Designing a nanobody against a glutaredoxin domain

The target, a glutaredoxin domain-containing protein from Chloroflexota, offers a site where greasy side chains lie among charged ones, spread over strands, helices and loops. A binder has to cover the nonpolar surface without leaving a charge or a backbone polar group stripped of water and short of a partner. The structures and outcomes here all come from computation, and no affinity has been measured.

Target sequence: MKVREKLVLYTHPNCDYSPMKKNELDNDGIDYDEIDLSLLPQYWVEIEKICKGGRITPILINLDGSPEIGYQGIGSDFS

Starting nanobody: QVQLQESGGGLVQAGGSLRLSCAASGRTDGLLTMGWFRQAPGKEREFVAAVDLFLRSTYNADSVKGRFTISRDNAKNTVSLQMNSLKPEDTAVYYCAASTSIGYSLESFDYWGQGTQVTVSS

Predicted complex (target, then binder):
Amino acid sequence: MKVREKLVLYTHPNCDYSPMKKNELDNDGIDYDEIDLSLLPQYWVEIEKICKGGRITPILINLDGSPEIGYQGIGSDFS
Amino acid sequence: QVQLQESGGGLVQAGGSLRLSCAASGRTDGLLTMGWFRQAPGKEREFVAAVDLFLRSTYNADSVKGRFTISRDNAKNTVSLQMNSLKPEDTAVYYCAASTSIGYSLESFDYWGQGTQVTVSS
């Protein structure tokens, strides 16, 4: 049973890796909803759970709910 | 702890409308998603609709698209389900659910209401 049909990508404008991850997804034709954490800071609570208290972007949430942290394993730390 | 309270269920004739409401109380500051599921006798609980509380995106199951509309009300942590063009197959217990995640499946929802009965007669 599926609630969403798109991936979710958490981004931040001060993260250089966020646009790189977006380009990767766009080039692969993958649909996603973007959550810009500078505009929707309420979502940091989910990031902190994924990062065990840390604040790293980008984070991709797959359709099975599993997180992928960073772009090629590298992200920006806002902790 | 989060408590969810449904209201608005009842008996309605086919073609009619009902509006369900759900209010979240308690430690609600971590909630990111709220939605509705339903369960008819002898069937599995199924997704109906959900809304992202801050992103504001809404999601509907195919079986209710065009007939049901979920919205976040102006009241704090309250969502409503407007149910139009009701059919006998919409008869079920409707459960409000809430999640501290963006919520991808039934298993993503951490908090559940007690359910409210909706009965659609021919």
């Amino acid at each position: 049973m599926k609630v969403r049909e798109k991936l979710v990508l958490y981004t931040h404008p001060n993260c250089d890796y966020s646009p790189m991850k977006k380009n990767e997804l766009d080039n692969d034709g993958i649909d996603y909803d973007e959550i810009d954490l500078s505009l929707l800071p309420q979502y940091w609570v989910e990031i902190e759970k994924i990062c065990k208290g840390g604040r790293i972007t980008p984070i991709l949430i797959n359709l099975d709910g599993s997180p992928e942290i960073g772009y090629q394993g590298i992200g920006s730390d806002f902790s | 702890q989060v408590q969810l309270q449904e209201s608005g269920g009842g008996l309605v004739q086919a073609g009619g409308s009902l509006r369900l409401s759900c209010a979240a109380s308690g430690r609600t500051d971590g909630l990111l998603t709220m939605g509705w599921f339903r369960q008819a006798p002898g069937k599995e609980r199924e997704f109906v609709a959900a809304v992202d509380l801050f992103l504001r995106s809404t999601y509907n199951a195919d079986s209710v698209k065009g007939r049901f509309t979920i919205s976040r009300d102006n009241a704090k942590n309250t969502v409503s389900l407007q149910m139009n063009s009701l059919k006998p197959e919409d008869t079920a217990v409707y459960y409000c659910a809430a999640s501290t995640s963006i919520g991808y499946s039934l298993e993503s929802f951490d908090y559940w209401g007690q359910g409210t009965q909706v009965t659609v007669s021919s």

Residues are numbered sequentially along each chain, not by an antibody scheme. Every swap is made in the nanobody, whose binding loops are CDR1, CDR2 and CDR3. Each design is built on and compared with the reference, meaning the best design so far.

At the outset, the nanobody's CDR1 and CDR2 lie against the target's helix around Tyr43. CDR3 reaches between that helix and the target's Arg4, while the framework residues Phe37 and Phe47 cover the target's Met1.

Design 1. Glycine 30 goes to serine and leucine 55 to phenylalanine. Gly30, in CDR1, only grazes the target's Val45. Leu55, in CDR2, rests against the target's Ile35, Leu40 and Tyr43 and makes a backbone hydrogen bond to Tyr43. In terms of predicted binding, the pair makes the nanobody far inferior to the reference, and neither swap is kept. The model finds no convincing placement for the variant. A rigid ring might sit badly where leucine fits, but the two swaps cannot be judged separately.

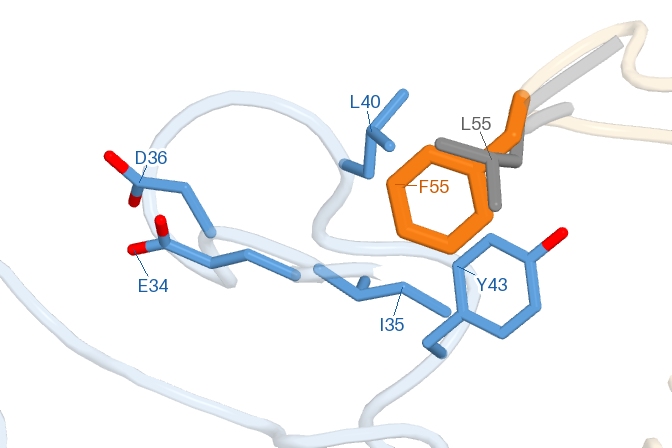
Leucine 55 to phenylalanine, overlaid on the reference pose near the target's Ile35, Leu40 and Tyr43, with the old side chain gray, the new one orange and target residues blue. Dashes in these pictures mark polar contacts in a single prediction; some don't hold up in repeat predictions, and the text doesn't count them.

Design 2. Threonine 33 goes to serine. This CDR1 residue has only a glancing contact with the target's Arg4. In the calculation, the swap appears to compromise binding, so threonine stays. Ser33 brushes Arg4 just as lightly, but over in CDR3, Tyr104 loses its hydrogen bonds to the target's backbone at Lys6 and Val8. The nanobody's Asp62 also comes near the target's Glu5, a like charge. Threonine's methyl group may help support the neighbouring loop, though the local contacts do not explain the result.

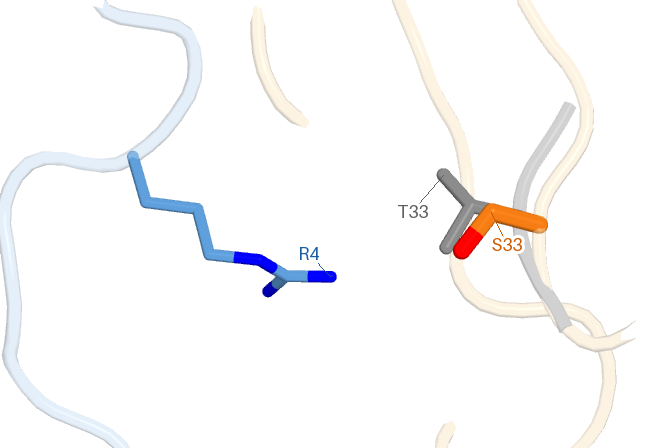
Threonine 33 to serine, beside the target's Arg4.

Design 3. Glycine 103 goes to isoleucine. Gly103, in CDR3, makes a backbone hydrogen bond to the target's Arg4. With this swap, the complex is predicted to form less readily, and the reference stands. Ile103 touches the target's Gly65, and new polar contacts link the nanobody's Lys65 to the target's Glu5 and its Ser101 to the target's Glu46. However, the bond from position 103 to Arg4 disappears, along with Tyr104's backbone pairing with the target's Val3 and the framework's cover over Met1. A bulky side chain here probably pushes the loop off the target's N-terminal segment.

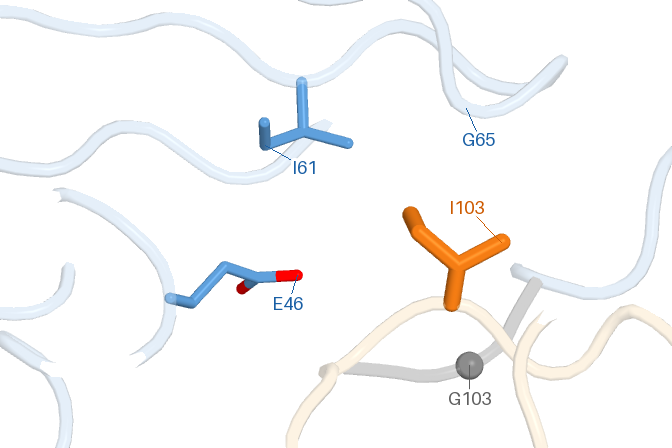
Glycine 103 to isoleucine, with the target's Glu46, Ile61 and Gly65.

Design 4. Tyrosine 104 goes to histidine. Tyr104, in CDR3, lies against the target's Arg4, Ile61, Asn62, Leu63 and Gly65. It pairs backbone to backbone with the target's Val3 and hydrogen-bonds to the main chain of Lys6 and Val8. The predicted outcome is a gain of affinity, and this design becomes the reference. His104 settles against the target's Asp64 and Gly65 and hydrogen-bonds to the Asp64 backbone. The smaller polar ring may suit this loop with less crowding, although it touches less of the target. The nanobody's Asp62 again approaches the target's Glu5, so that repulsion alone does not decide an outcome.

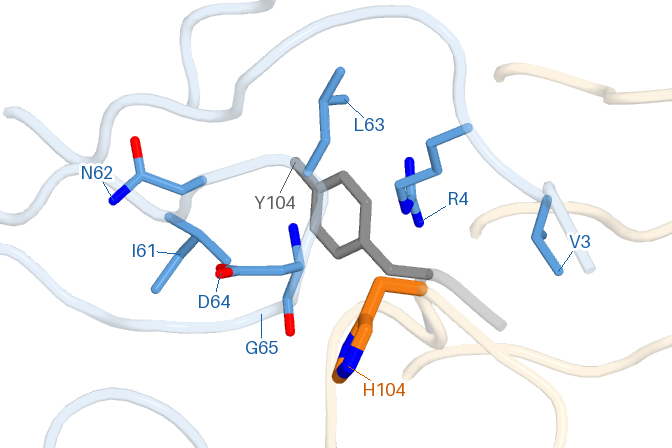
Tyrosine 104 to histidine, among the target's Val3, Arg4 and the stretch from Ile61 to Gly65.

Design 5. Leucine 55 goes to isoleucine, at the CDR2 position that covers the target's Ile35, Leu40 and Tyr43. As far as modelled binding goes, this leaves the nanobody far behind the reference, and leucine is retained. No reliable complex emerges. The two side chains are isomers, so shape is the likely issue. Isoleucine branches at the beta carbon, right next to the main chain, where it could disturb the backbone hydrogen bond to Tyr43.

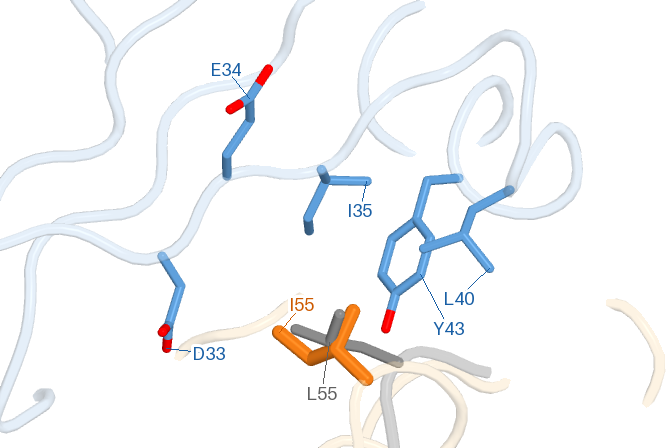
Leucine 55 to isoleucine, near the target's Ile35, Leu40 and Tyr43.

Design 6. Serine 105 goes to tryptophan. Ser105, in CDR3, just brushes the target's Met1 and Val3. By the prediction, the swap appears to compromise binding severely, and it is dropped. Trp105 does find partners, lying against the target's Met1, Lys2 and Asp64 and hydrogen-bonding to the backbone of Leu63 and Asp64. Its neighbours pay for this: His104 leaves Asp64 for the target's Arg4 and Ile61, and Leu106 loses Met1. The large ring seems to take over space that the loop was already using well.

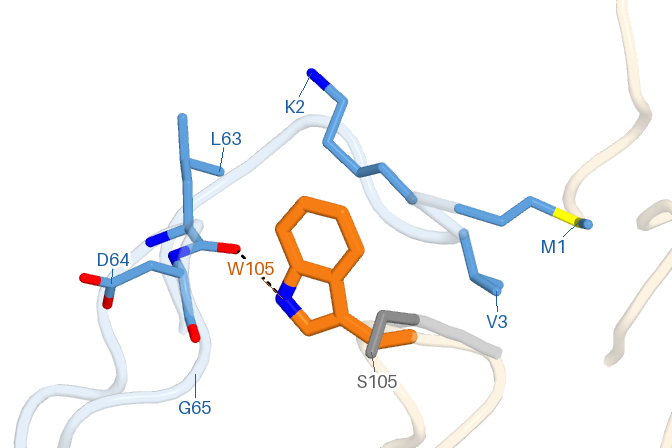
Serine 105 to tryptophan, with the target's Met1, Lys2, Leu63 and Asp64.

Design 7. Phenylalanine 54 and leucine 55 both go to tyrosine. In CDR2, Phe54 leans on the target's Gln42 and Tyr43, while Leu55 covers Ile35, Leu40 and Tyr43. After these swaps, the complex is expected to form more readily, and both enter the reference. Tyr54 keeps the old contacts and adds a backbone hydrogen bond to Tyr43. Tyr55 preserves everything leucine did and extends to the target's Asp33. Elsewhere, Leu32 loses the target's Val45 and Ile102 its Ile61. A ring tipped with a hydroxyl plausibly suits a greasy patch with a polar rim, though neither swap can claim the credit alone. Ring size by itself therefore seems a poor explanation for design 1.

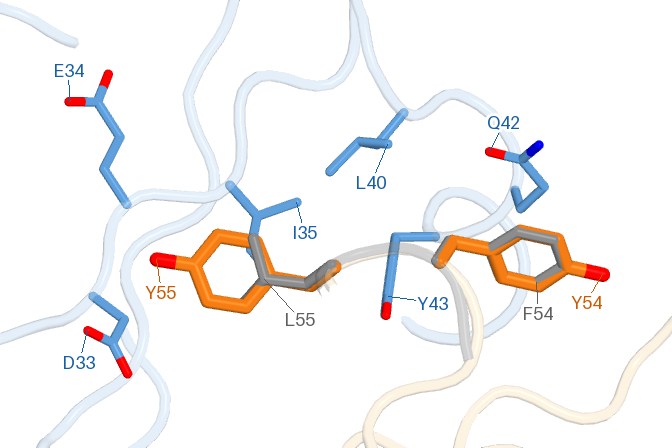
Phenylalanine 54 and leucine 55 to tyrosine, with the target's Asp33, Ile35, Leu40, Gln42 and Tyr43.

Design 8. Tyrosine 55 goes to isoleucine. Tyr55 spans the target's Asp33, Ile35, Leu40 and Tyr43, with a backbone hydrogen bond to the last. The predicted outcome is a large loss of affinity, so tyrosine stays. The model cannot settle on a binding arrangement. Isoleucine has now fared badly in place of both leucine and tyrosine, which strengthens the inference that beta branching does not fit here.

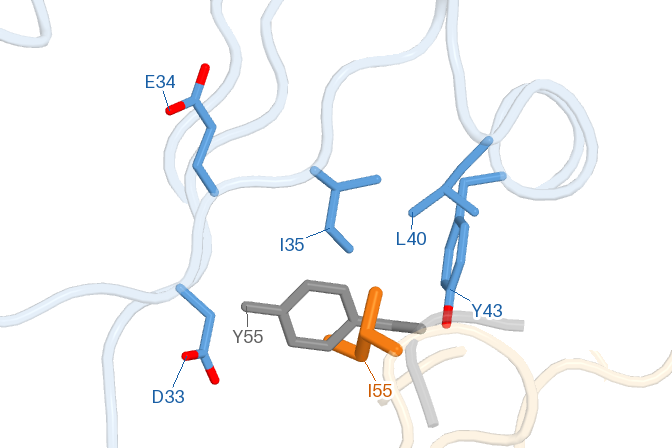
Tyrosine 55 to isoleucine, near the target's Asp33, Ile35, Leu40 and Tyr43.

Design 9. Tyrosine 54 goes to glutamine and leucine 106 to isoleucine. Tyr54 lies against the target's Gln42 and Tyr43, with a backbone hydrogen bond to Tyr43, and Leu106, in CDR3, touches the target's Met1. For binding the target, the pair presumably makes the nanobody much inferior to the reference, and both are discarded. The computed placement is too uncertain to show contacts. Losing a flat ring against the helix is a plausible cause, but the swap at 106 may contribute.

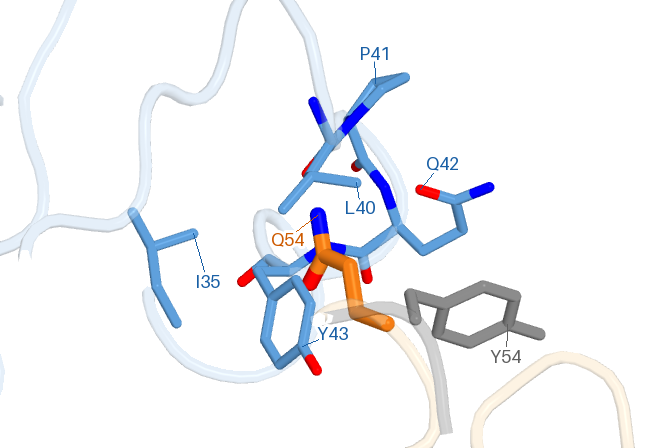
Tyrosine 54 to glutamine, overlaid on the reference pose near the target's Gln42 and Tyr43.

Design 10. Tyrosine 59 goes to leucine and threonine 100 to lysine. Tyr59, in CDR2, lies along the target's Arg4 and hydrogen-bonds to it. Thr100, in CDR3, hydrogen-bonds to the target's Lys49, partly through its backbone. In the model, these swaps appear to compromise binding badly, and the reference is unchanged. No dependable pose is found. Either could be responsible, since leucine has no hydroxyl to offer the arginine and lysine brings a positive charge toward another.

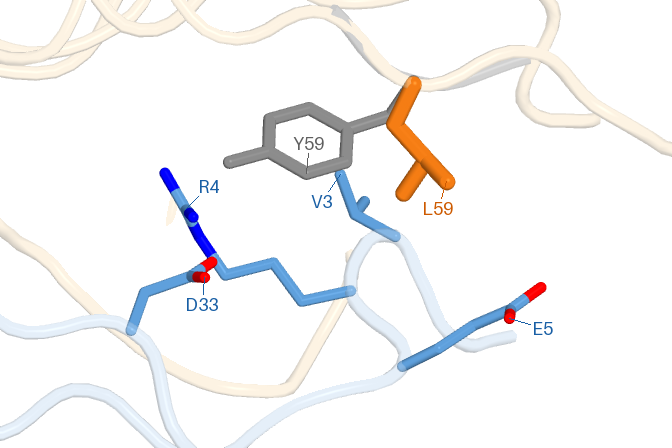
Tyrosine 59 to leucine, overlaid on the reference pose beside the target's Arg4.

Design 11. Glycine 103 goes to proline, at the CDR3 position whose backbone hydrogen-bonds to the target's Arg4. With this swap, the modelled complex forms much less readily, and glycine is kept. Pro103 touches the target's Val3 and Leu32 regains its Val45, but the backbone bonds from Ile102 and position 103 to Arg4 vanish. So do His104's backbone pairing with Val3, present in this reference, and Tyr54's backbone bond to the target's Tyr43. Proline has no amide hydrogen and restricts the chain. Taken with design 3, this suggests that the loop needs glycine's small size and flexibility.

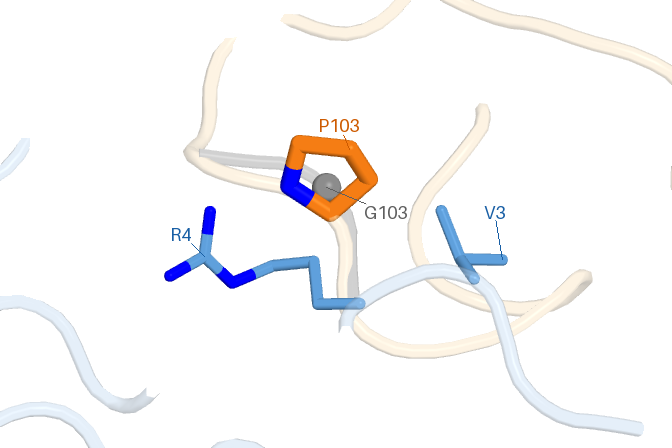
Glycine 103 to proline, next to the target's Val3 and Arg4.

Design 12. Leucine 32 goes to methionine. Leu32, in CDR1, nestles against the target's Gln42 and Tyr43. The prediction is a steep loss of affinity, so leucine remains. The variant has no well-defined position on the target, leaving no contacts to explain the result. Methionine is also hydrophobic, but its longer, floppier chain may brace the helix less well.

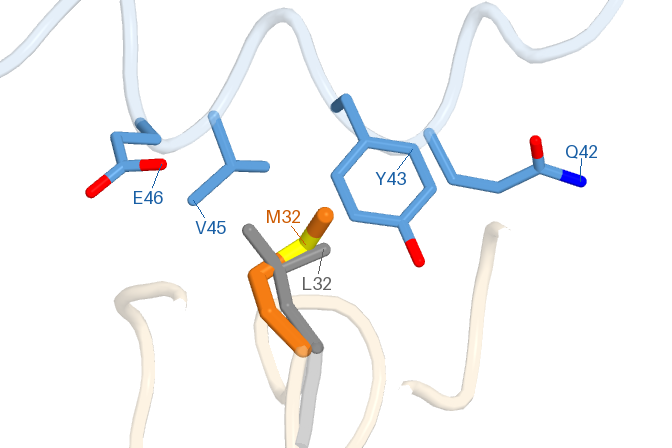
Leucine 32 to methionine, overlaid on the reference pose by the target's Gln42, Tyr43 and Val45.

Design 13. Glycine 30 goes to aspartate and aspartate 110 to glutamate. Gly30 skims the target's Val45, and Asp110, in CDR3, has no lasting contact with the target. In predicted binding, the pair makes the nanobody superior to the reference, and both are carried forward. Asp30 now rests against Val45, and Glu110 forms a salt bridge with the target's Lys49. Glutamate's extra methylene probably supplies the reach that aspartate lacked, although the gain cannot be divided between the swaps.

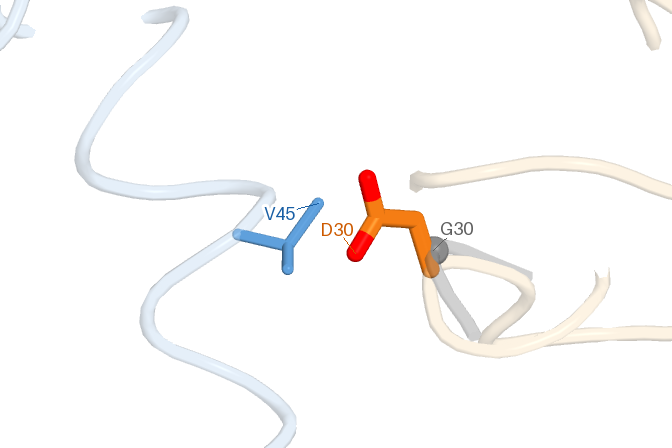
Glycine 30 to aspartate, beside the target's Val45.

Design 14. Isoleucine 102 goes to glutamate. Ile102, in CDR3, sits among the target's Arg4, Val8, Tyr43, Glu46 and Ile61, with backbone hydrogen bonds to Arg4 and Glu46. By the calculation, the swap appears to weaken binding greatly, and it is not kept. No credible complex is obtained. Although Arg4 is close, a carboxylate here would probably be buried among nonpolar groups and next to the negative Glu46.

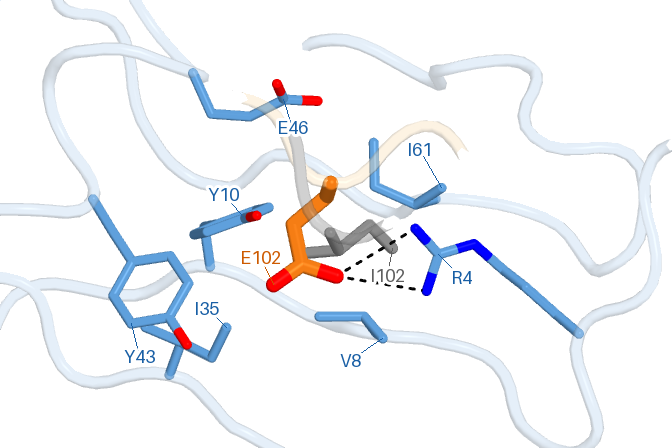
Isoleucine 102 to glutamate, among the target's Arg4, Val8, Tyr43, Glu46 and Ile61.

Design 15. Leucine 106 goes to valine, at the CDR3 position touching the target's Met1. After this swap, the complex is predicted to form about as readily, and the reference keeps its leucine. Val106 still reaches Met1, so the contact seems to tolerate a shorter, beta-branched side chain. That shifts suspicion in design 9 toward the glutamine, without proving the case.

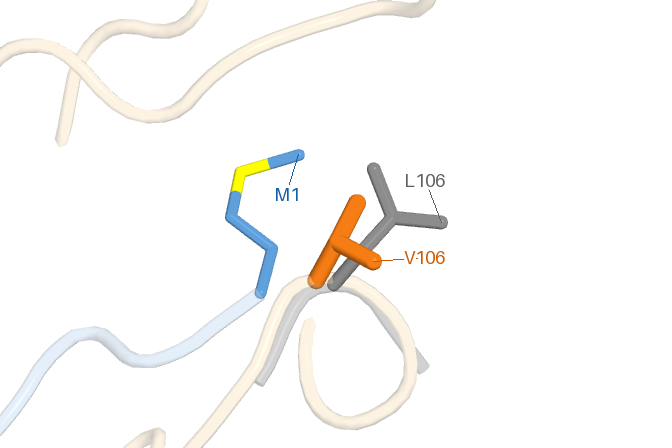
Leucine 106 to valine, beside the target's Met1.

Design 16. Tyrosine 54 goes to glutamate and glycine 103 to lysine. Tyr54 lies against the target's Gln42 and Tyr43, while Gly103 in this reference only lightly meets the target's Val3 and Arg4. The predicted outcome is a large loss of affinity, and neither swap is adopted. The model gives no trustworthy arrangement. One swap trades a ring for a charge, and the other puts a long positive side chain near Arg4 where little room seems available. Either or both could be at fault.

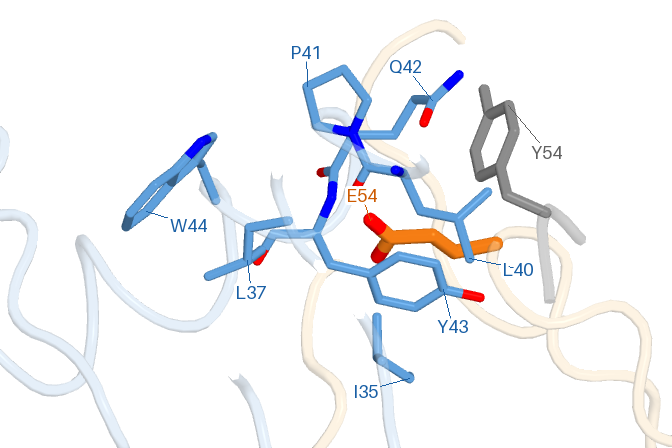
Tyrosine 54 to glutamate, overlaid on the reference pose near the target's Leu40, Gln42 and Tyr43.

The best design overall is design 13, which differs from the start by Asp30, Tyr54, Tyr55, His104 and Glu110. It is predicted to bind far better than the starting nanobody, and its interface is modelled with confidence.

Final nanobody: QVQLQESGGGLVQAGGSLRLSCAASGRTDDLLTMGWFRQAPGKEREFVAAVDLYYRSTYNADSVKGRFTISRDNAKNTVSLQMNSLKPEDTAVYYCAASTSIGHSLESFEYWGQGTQVTVSS

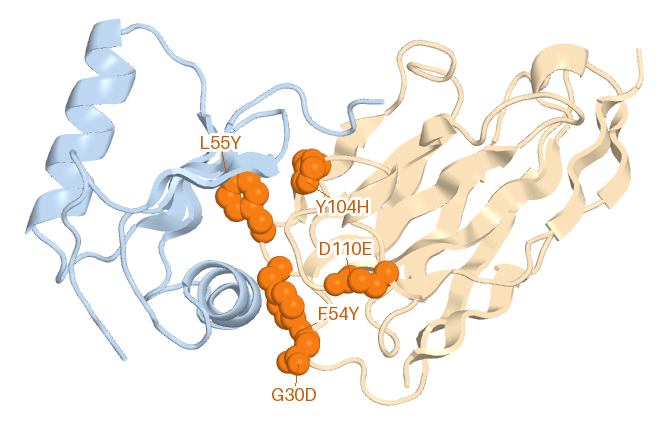
The whole final complex, with the target pale blue, the nanobody pale orange and the side chains that differ from the start as orange spheres.

The predictions favor a binder that covers the patch around the target's Tyr43 with carefully shaped side chains: leucine at 32, an aromatic ring at 54, and tyrosine or leucine at 55, with the tyrosine pair doing best. In CDR3, they favor nonpolar Ile102 against the target's Val8 and Ile61, glycine at 103, and histidine at 104 to meet the target's Asp64 backbone. They also prefer threonine to serine at 33 and serine to tryptophan at 105, while 106 accepts leucine or valine.

The target's positive charges have polar partners in the favored design: Asp52 and Tyr59 for Arg4, and Thr100 and Glu110 for Lys49. Asp30 meets the target's Val45, though its individual worth is untested. The predictions argue against isoleucine at 55, methionine at 32, a negative charge at 102, and bulk or rigidity at 103. More generally, they disfavor new side-chain contacts that cost CDR3 its hydrogen bonds to the target's backbone.